# Design review: a nanobody against an HTH TetR-type domain-containing protein

The starting design was a nanobody that sat against a largely helical face of its target, an HTH TetR-type domain-containing protein, mainly through CDR2 and CDR3.

Target sequence: MASRALPDERIARARRPAKLKRTEQQRAQETRSAILNAALTEFSSKGFEATSIRSIAERIGKQHPLITYHFRSKEILWQAVAEYVFERVQQERDASLLSFGPASAVDRLKLAYRALFRFTVDFPEFHRFVLQESLGYSSRLQWLADIILKPLLDWLLPQIRAVQEEHAVPNVDPIVFHYMLISLTSTLSGFAPEISATSNLSPSDPALAKEYWCTVEQLVFGASASR

Starting nanobody: QVQLQESGGGLVQAGGSLKLSCTASGLTSEINIMGWFRQIARKKREFVASIFTTSQITNYLDSVKGRFIISRDDAKNTLYLQMNSLKPEDTAVYYCAAKRGLSGRSNPERYDYWGQGTQVTVSS

Folding the sequences together gives this model.
Amino acid sequence: MASRALPDERIARARRPAKLKRTEQQRAQETRSAILNAALTEFSSKGFEATSIRSIAERIGKQHPLITYHFRSKEILWQAVAEYVFERVQQERDASLLSFGPASAVDRLKLAYRALFRFTVDFPEFHRFVLQESLGYSSRLQWLADIILKPLLDWLLPQIRAVQEEHAVPNVDPIVFHYMLISLTSTLSGFAPEISATSNLSPSDPALAKEYWCTVEQLVFGASASR
Amino acid sequence: QVQLQESGGGLVQAGGSLKLSCTASGLTSEINIMGWFRQIARKKREFVASIFTTSQITNYLDSVKGRFIISRDDAKNTLYLQMNSLKPEDTAVYYCAAKRGLSGRSNPERYDYWGQGTQVTVSS
């Protein structure tokens, strides 16, 4: 008996302290996280309009009122999912920045887009959530642009310009260059159902992902010598 | 336009608990993060915790993780910080803050609105 008190006695005593119920707070956060993950799956596969609160509840084996208790409308839930996507993007970007050493400008830019590609492959629902909004105008697209997409672009533009000044990548508009690379990062995740429907390739195969991105790097950065 | 007011500070023994409150008026949909910072005299404000206003995703300073709990009551427009297992090094003025946008959640220079602060003193 190394612990302070018997577990059953502590459980009974801690069940409802008057001020803040730590266990209740943990359950609420876990429930919100489960809702956000289920909503991410629904929004990323069906889009905003085709997704219902009921279908999200069914995915996690819960009833509609549990969802609306935490998120009062589909619009609020969509924005909460978008915040969840933003936080994951920031976590992966921060991890990539910590791994930057004394690398050349070219190598840092390669690492940045490699990290973006790995994000799309490792977290395809996060990426597809954004893609669902890219096909048309909406206030949701504007929100994503303002909160996620423009900040990412603003972070990358100076780096692209620096590499272009070294003549190591094509001298096109830096925004055009960015979207050329974004398209390349998006191919396997964004076209996964189509690739599977039209070919024998498995878009989720790690060997395919590795080979694909190595080829992209050769095409975009590997000609940095005289061409 | 946004106004924040803290309450709930005071003197507490080490190992004790306090719950801070921050009432907010004038909050709009453009506020995306609320947070708590703390400051010891002559030092920079230190990030303590933040919460996204819509998803309620939380982040914590490592030294308070597991001891402090940030939460928000949307109906009352009130932000809370439950502080448990308090240590003398938690002694500081605690500030409530709010910001537009989601980036820079731990950077006090990125926060647009601040409360006046409430003193928390933890005696050994």

Residues are numbered sequentially along each chain, not by an antibody scheme. In CDR2, Phe52, Thr54 and Ser55 gathered around target Glu83, while Ile57 touched target Leu36 and Tyr84. In CDR3, Leu102 lay against target Glu83, Phe86, Trp143 and Ile147, and Arg105 formed a salt bridge with target Glu87. All structures and outcomes here were computed, not measured.

1. Ser103→Phe was flagged as probably tighter than the starting design. The serine had only grazed target Phe86, whereas the ring lay against Phe86, Gln90, Ile148 and Pro151. Covering this largely nonpolar patch likely supplied the gain, although the pose also shifted, with binder Ile57 replacing Phe52 against target Glu87. This design became the reference, the best so far and the base for further edits.

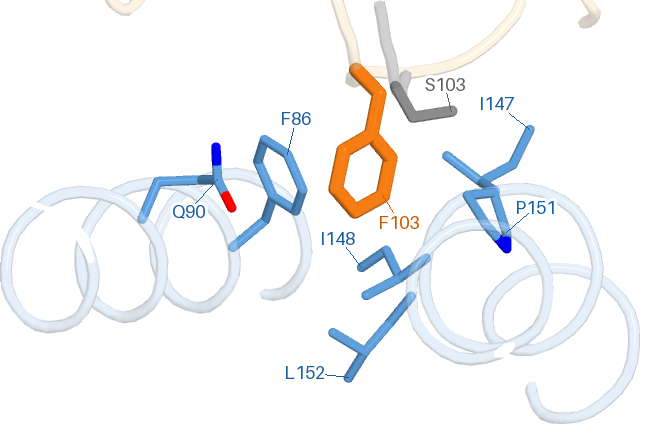
Ser103→Phe near target Phe86, Gln90, Ile148 and Pro151, with the old side chain gray, the new one orange and target residues blue. In every panel, a dashed line is a polar contact in that particular model; some don't hold up in repeat predictions, and the text doesn't count them.

2. With Phe52→Tyr/Leu102→Lys/Phe103→Tyr on the binder, predicted affinity fell far below the reference. No reliable pose emerged. Leu102 had touched target Phe86, Ile147 and Ile148, so lysine may have brought a charge into nonpolar surroundings, but its effect could not be separated from that of the added hydroxyls.

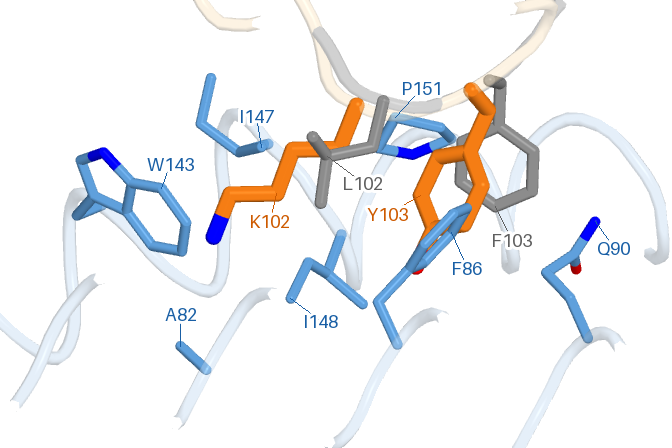
Phe103→Tyr/Leu102→Lys laid onto the earlier pose, near target Phe86, Ile147, Ile148 and Pro151.

3. Owing to Thr53→Asn/Thr54→Asn/Ile57→Arg, the complex was predicted to weaken greatly. Previously, Thr53 had brushed target Glu83, Thr54 had hydrogen-bonded to Gln79, and Ile57 had rested against Tyr84 and Glu87. The more polar replacements may have fitted these helical surfaces poorly, though the binder could not be placed with confidence.

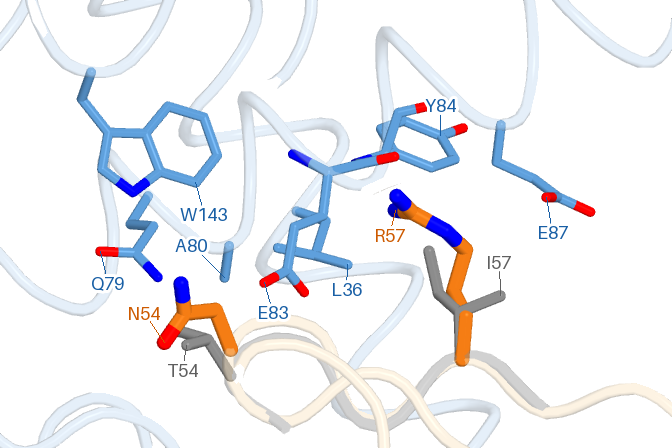
Ile57→Arg/Thr54→Asn laid onto the earlier pose, near target Gln79, Ala80, Tyr84 and Glu87.

4. Phe52→Ile/Thr54→Ser/Phe103→Tyr was flagged as probably much looser than the reference. The edits removed a ring beside target Glu83 and Phe86, trimmed a side chain touching Ile76 and Ala80, and added a hydroxyl to the ring beside Ile148. The pose was uncertain, and no single edit could be blamed.

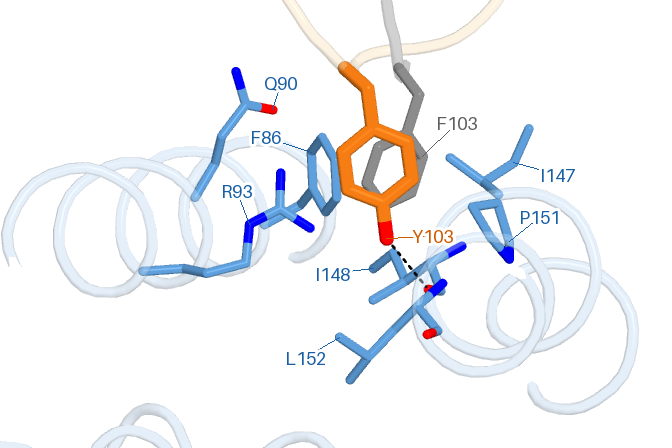
Phe103→Tyr near target Phe86, Gln90, Ile148 and Pro151.

5. With Arg105→Tyr alone, computed affinity dropped sharply relative to the reference. A neutral tyrosine could not keep the salt bridge to target Glu87, which plausibly explained the loss. There was no dependable pose to show where the ring went.

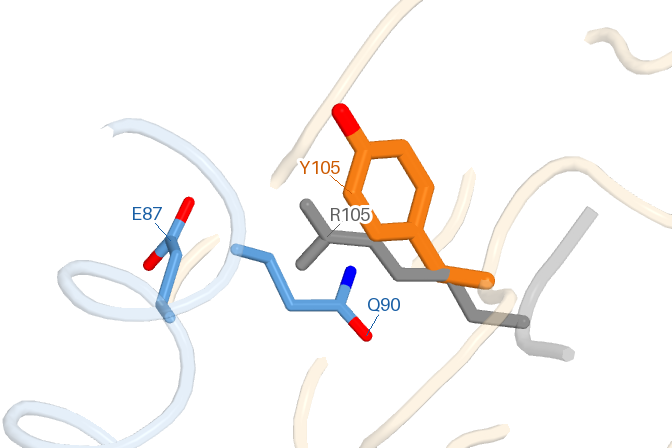
Arg105→Tyr near target Glu87 and Gln90.

6. Owing to Thr54→Ile/Gly104→Asp/Arg105→Tyr, the complex was predicted to strengthen, and this design became the reference. Ile54 gave up the threonine's contact with target Ile76 and its hydrogen bond to Gln79, but lay against Gln79, Ala80 and Glu83 and made a backbone hydrogen bond to Glu83. Where glycine had lacked a steady contact, Asp104 formed a salt bridge with target Arg93 and a backbone hydrogen bond to Gln90, though it sat near the like-charged Asp94. Tyr105 leaned on target Gln90 in place of the old bridge to Glu87.

Elsewhere, binder Phe52 regained target Glu87, Asn59 hydrogen-bonded to target Gln91, and Leu102 made a backbone-to-backbone hydrogen bond with target Ile147. Both Leu102 and Phe103 left target Phe86. Since Arg105→Tyr had been harmful alone, one or both companion edits apparently offset its cost or changed its setting.

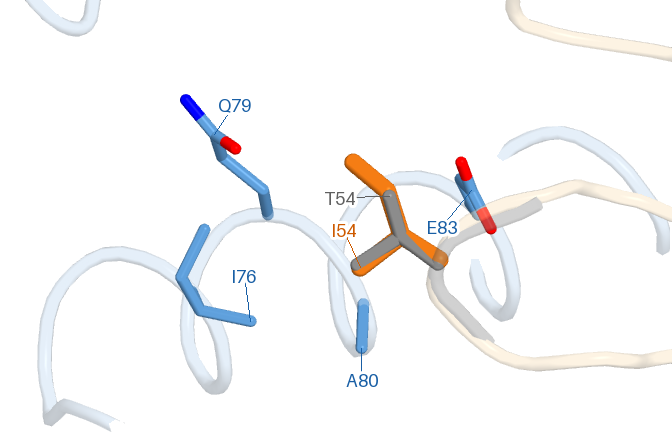
Thr54→Ile near target Ile76, Gln79, Ala80 and Glu83.

7. Ile54→Asn was flagged as probably far looser than the new reference. Asparagine kept the contacts with target Ala80 and Glu83, including the backbone bond, and added hydrogen bonds to Gln79 and Glu83. Binder Gln56 also gained one to target Arg32. The contacts thus did not explain the loss. Possibly the new bonds failed to repay the cost of stripping water from an amide.

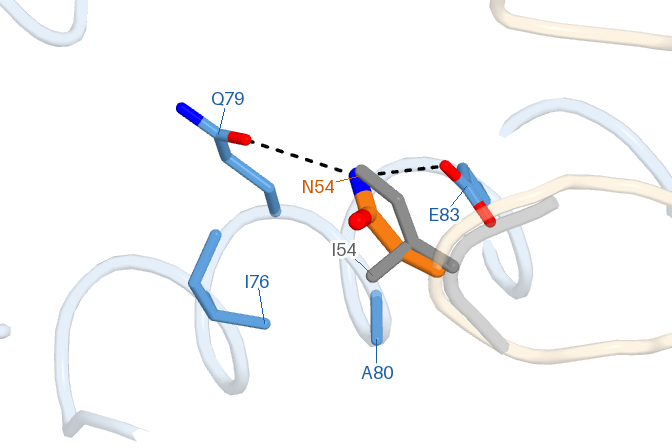
Ile54→Asn near target Ile76, Gln79, Ala80 and Glu83.

8. With Phe52→Leu/Leu102→Ile/Arg110→Gln, modelled affinity decreased greatly relative to the reference. Leu52 still touched target Glu83 and Glu87. Ile102 gained a backbone hydrogen bond to target Gln90 but lost Ile147 and Ile148, and Gln110 lost the arginine's faint contact with Trp155. Binder Ile54, Ile57 and Phe103 also lost interactions, suggesting that both loops had been disturbed.

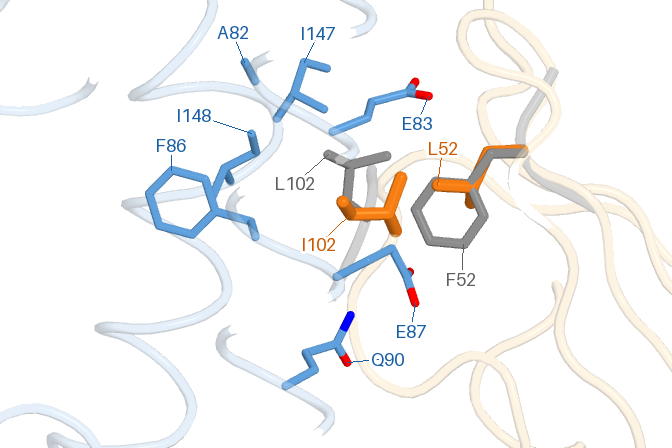
Leu102→Ile/Phe52→Leu near target Glu83, Glu87, Gln90, Ile147 and Ile148.

9. Owing to Phe52→Val, the modelled complex weakened severely. The ring had spanned target Glu83 and Glu87, one helical turn apart. Valine was probably too short to do the same, although no trustworthy pose was available to confirm this.

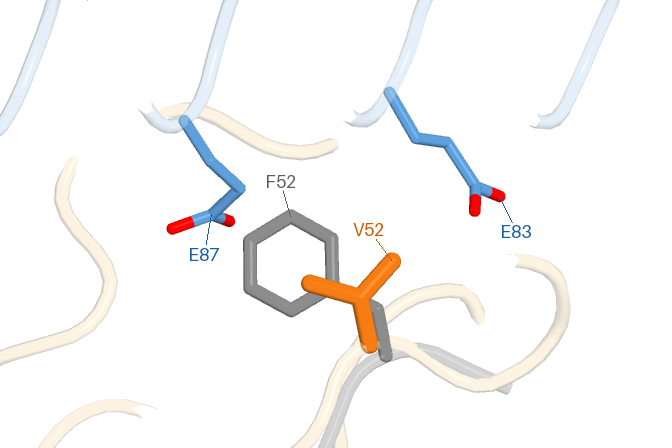
Phe52→Val near target Glu83 and Glu87.

10. Thr53→Asp/Ser55→Ile/Thr58→Ser was flagged as probably much looser than the reference. Ser55 had nestled against target Ala80 and hydrogen-bonded to Glu83 through both backbone and side chain. Isoleucine removed that hydroxyl, while Asp53 put a negative charge near the same glutamate. Either could have hurt, whereas Thr58 had made no steady contact. The new pose remained unresolved.

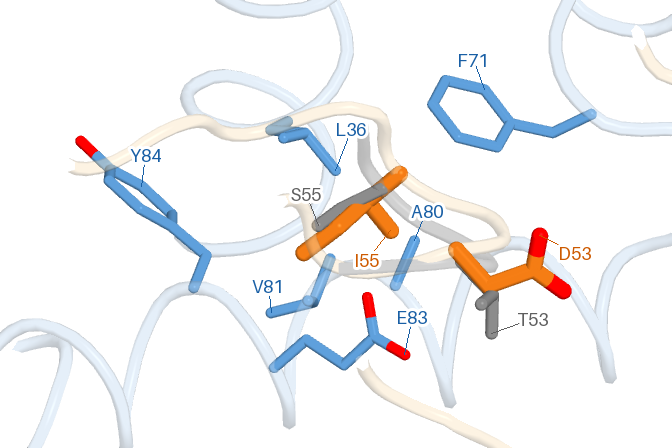
Ser55→Ile/Thr53→Asp laid onto the earlier pose, near target Ala80, Glu83 and Tyr84.

11. With Phe52→Leu alone, predicted affinity fell far below the reference. Leucine kept target Glu83 but lost Glu87, as did binder Ile57. In CDR3, Leu102 lost its backbone bond to target Ile147, and Phe103 lost Ile148. The ring at position 52 therefore seemed to help seat both loops.

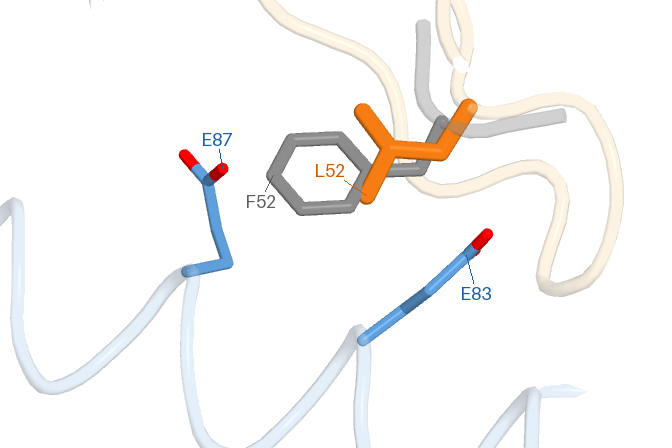
Phe52→Leu near target Glu83 and Glu87.

12. Owing to Phe52→Arg, the complex was expected to be far weaker than the reference. Arginine lay along target Glu83 and Glu87, as the ring had, yet formed no salt bridge with either. Binder Ile54 and Asn59 lost their hydrogen bonds to target Glu83 and Gln91, respectively. Shape appeared to matter more here than opposite charge.

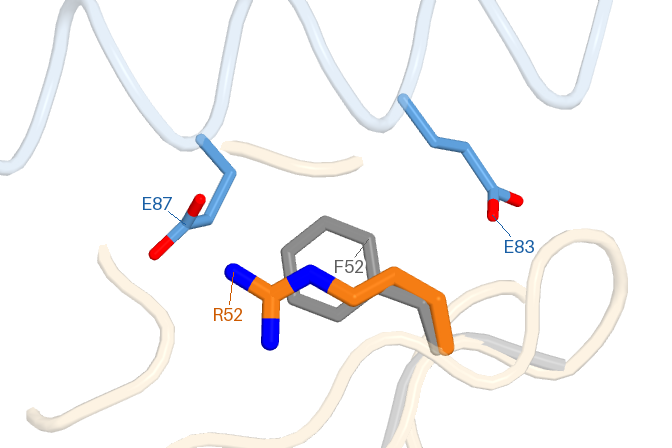
Phe52→Arg near target Glu83 and Glu87.

13. Phe52→His/Leu102→Glu/Phe103→Arg was flagged as probably far looser than the reference. No convincing pose was found. Leu102 and Phe103 had together covered target Ile147, Ile148, Pro151, Leu152 and Trp155, a surface likely to suit charged side chains poorly. The change at position 52 may also have contributed.

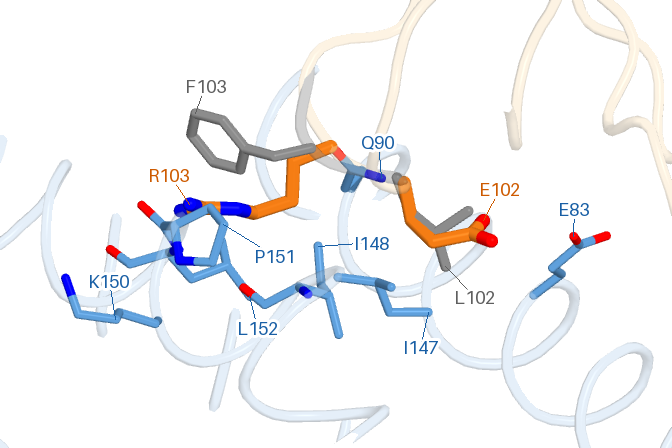
Leu102→Glu/Phe103→Arg laid onto the earlier pose, near target Ile147, Ile148, Pro151 and Leu152.

14. With Phe103→Trp, computed affinity decreased steeply relative to the reference. Tryptophan kept target Arg93 and Pro151 and gained Phe86, but lost Ile148, Leu152 and Trp155. The backbone hydrogen bonds of binder Ile54 and Leu102 also disappeared. The larger ring probably could not settle where phenylalanine had.

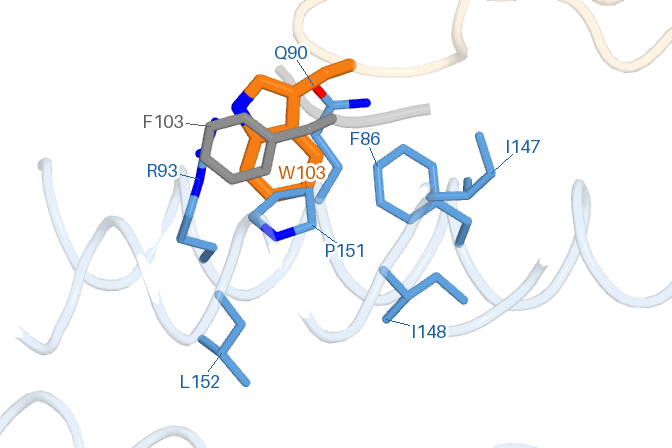
Phe103→Trp near target Phe86, Arg93, Ile148, Pro151 and Leu152.

Design 6 was the best overall. It carried Thr54→Ile/Ser103→Phe/Gly104→Asp/Arg105→Tyr, had a confidently modelled interface, and was predicted to bind far better than the start.

Final nanobody: QVQLQESGGGLVQAGGSLKLSCTASGLTSEINIMGWFRQIARKKREFVASIFTISQITNYLDSVKGRFIISRDDAKNTLYLQMNSLKPEDTAVYYCAAKRGLFDYSNPERYDYWGQGTQVTVSS

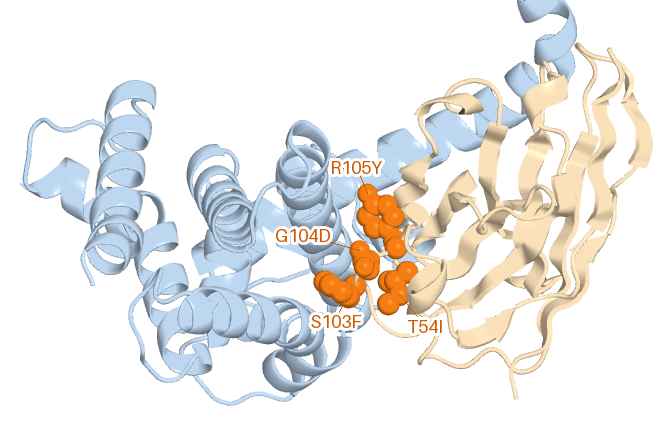
The whole final complex, with the target pale blue, the binder pale orange and side chains that differ from the start as orange spheres.

Against this target, the predictions favored a CDR2 fitted closely around target Glu83. That meant phenylalanine at binder position 52, spanning Glu83 and Glu87, and isoleucine over asparagine at 54. A small hydrogen-bonding serine at 55 and nonpolar Ile57 completed this side, though neither was edited alone. In CDR3, they favored Leu102 and Phe103 over the nonpolar patch from target Ile147 to Trp155, with the clearest evidence for phenylalanine. Asp104 beside target Arg93 and Tyr105 beside Gln90 were supported only as a set with Ile54.

The predictions argued against valine, leucine or arginine at 52, tryptophan at 103, and swapping Arg105 for tyrosine on its own. Less directly, combined edits argued against charges at 102 and 103. Neither extra hydrogen bonds at 54 nor an opposite charge at 52 made up for a well-fitted nonpolar side chain.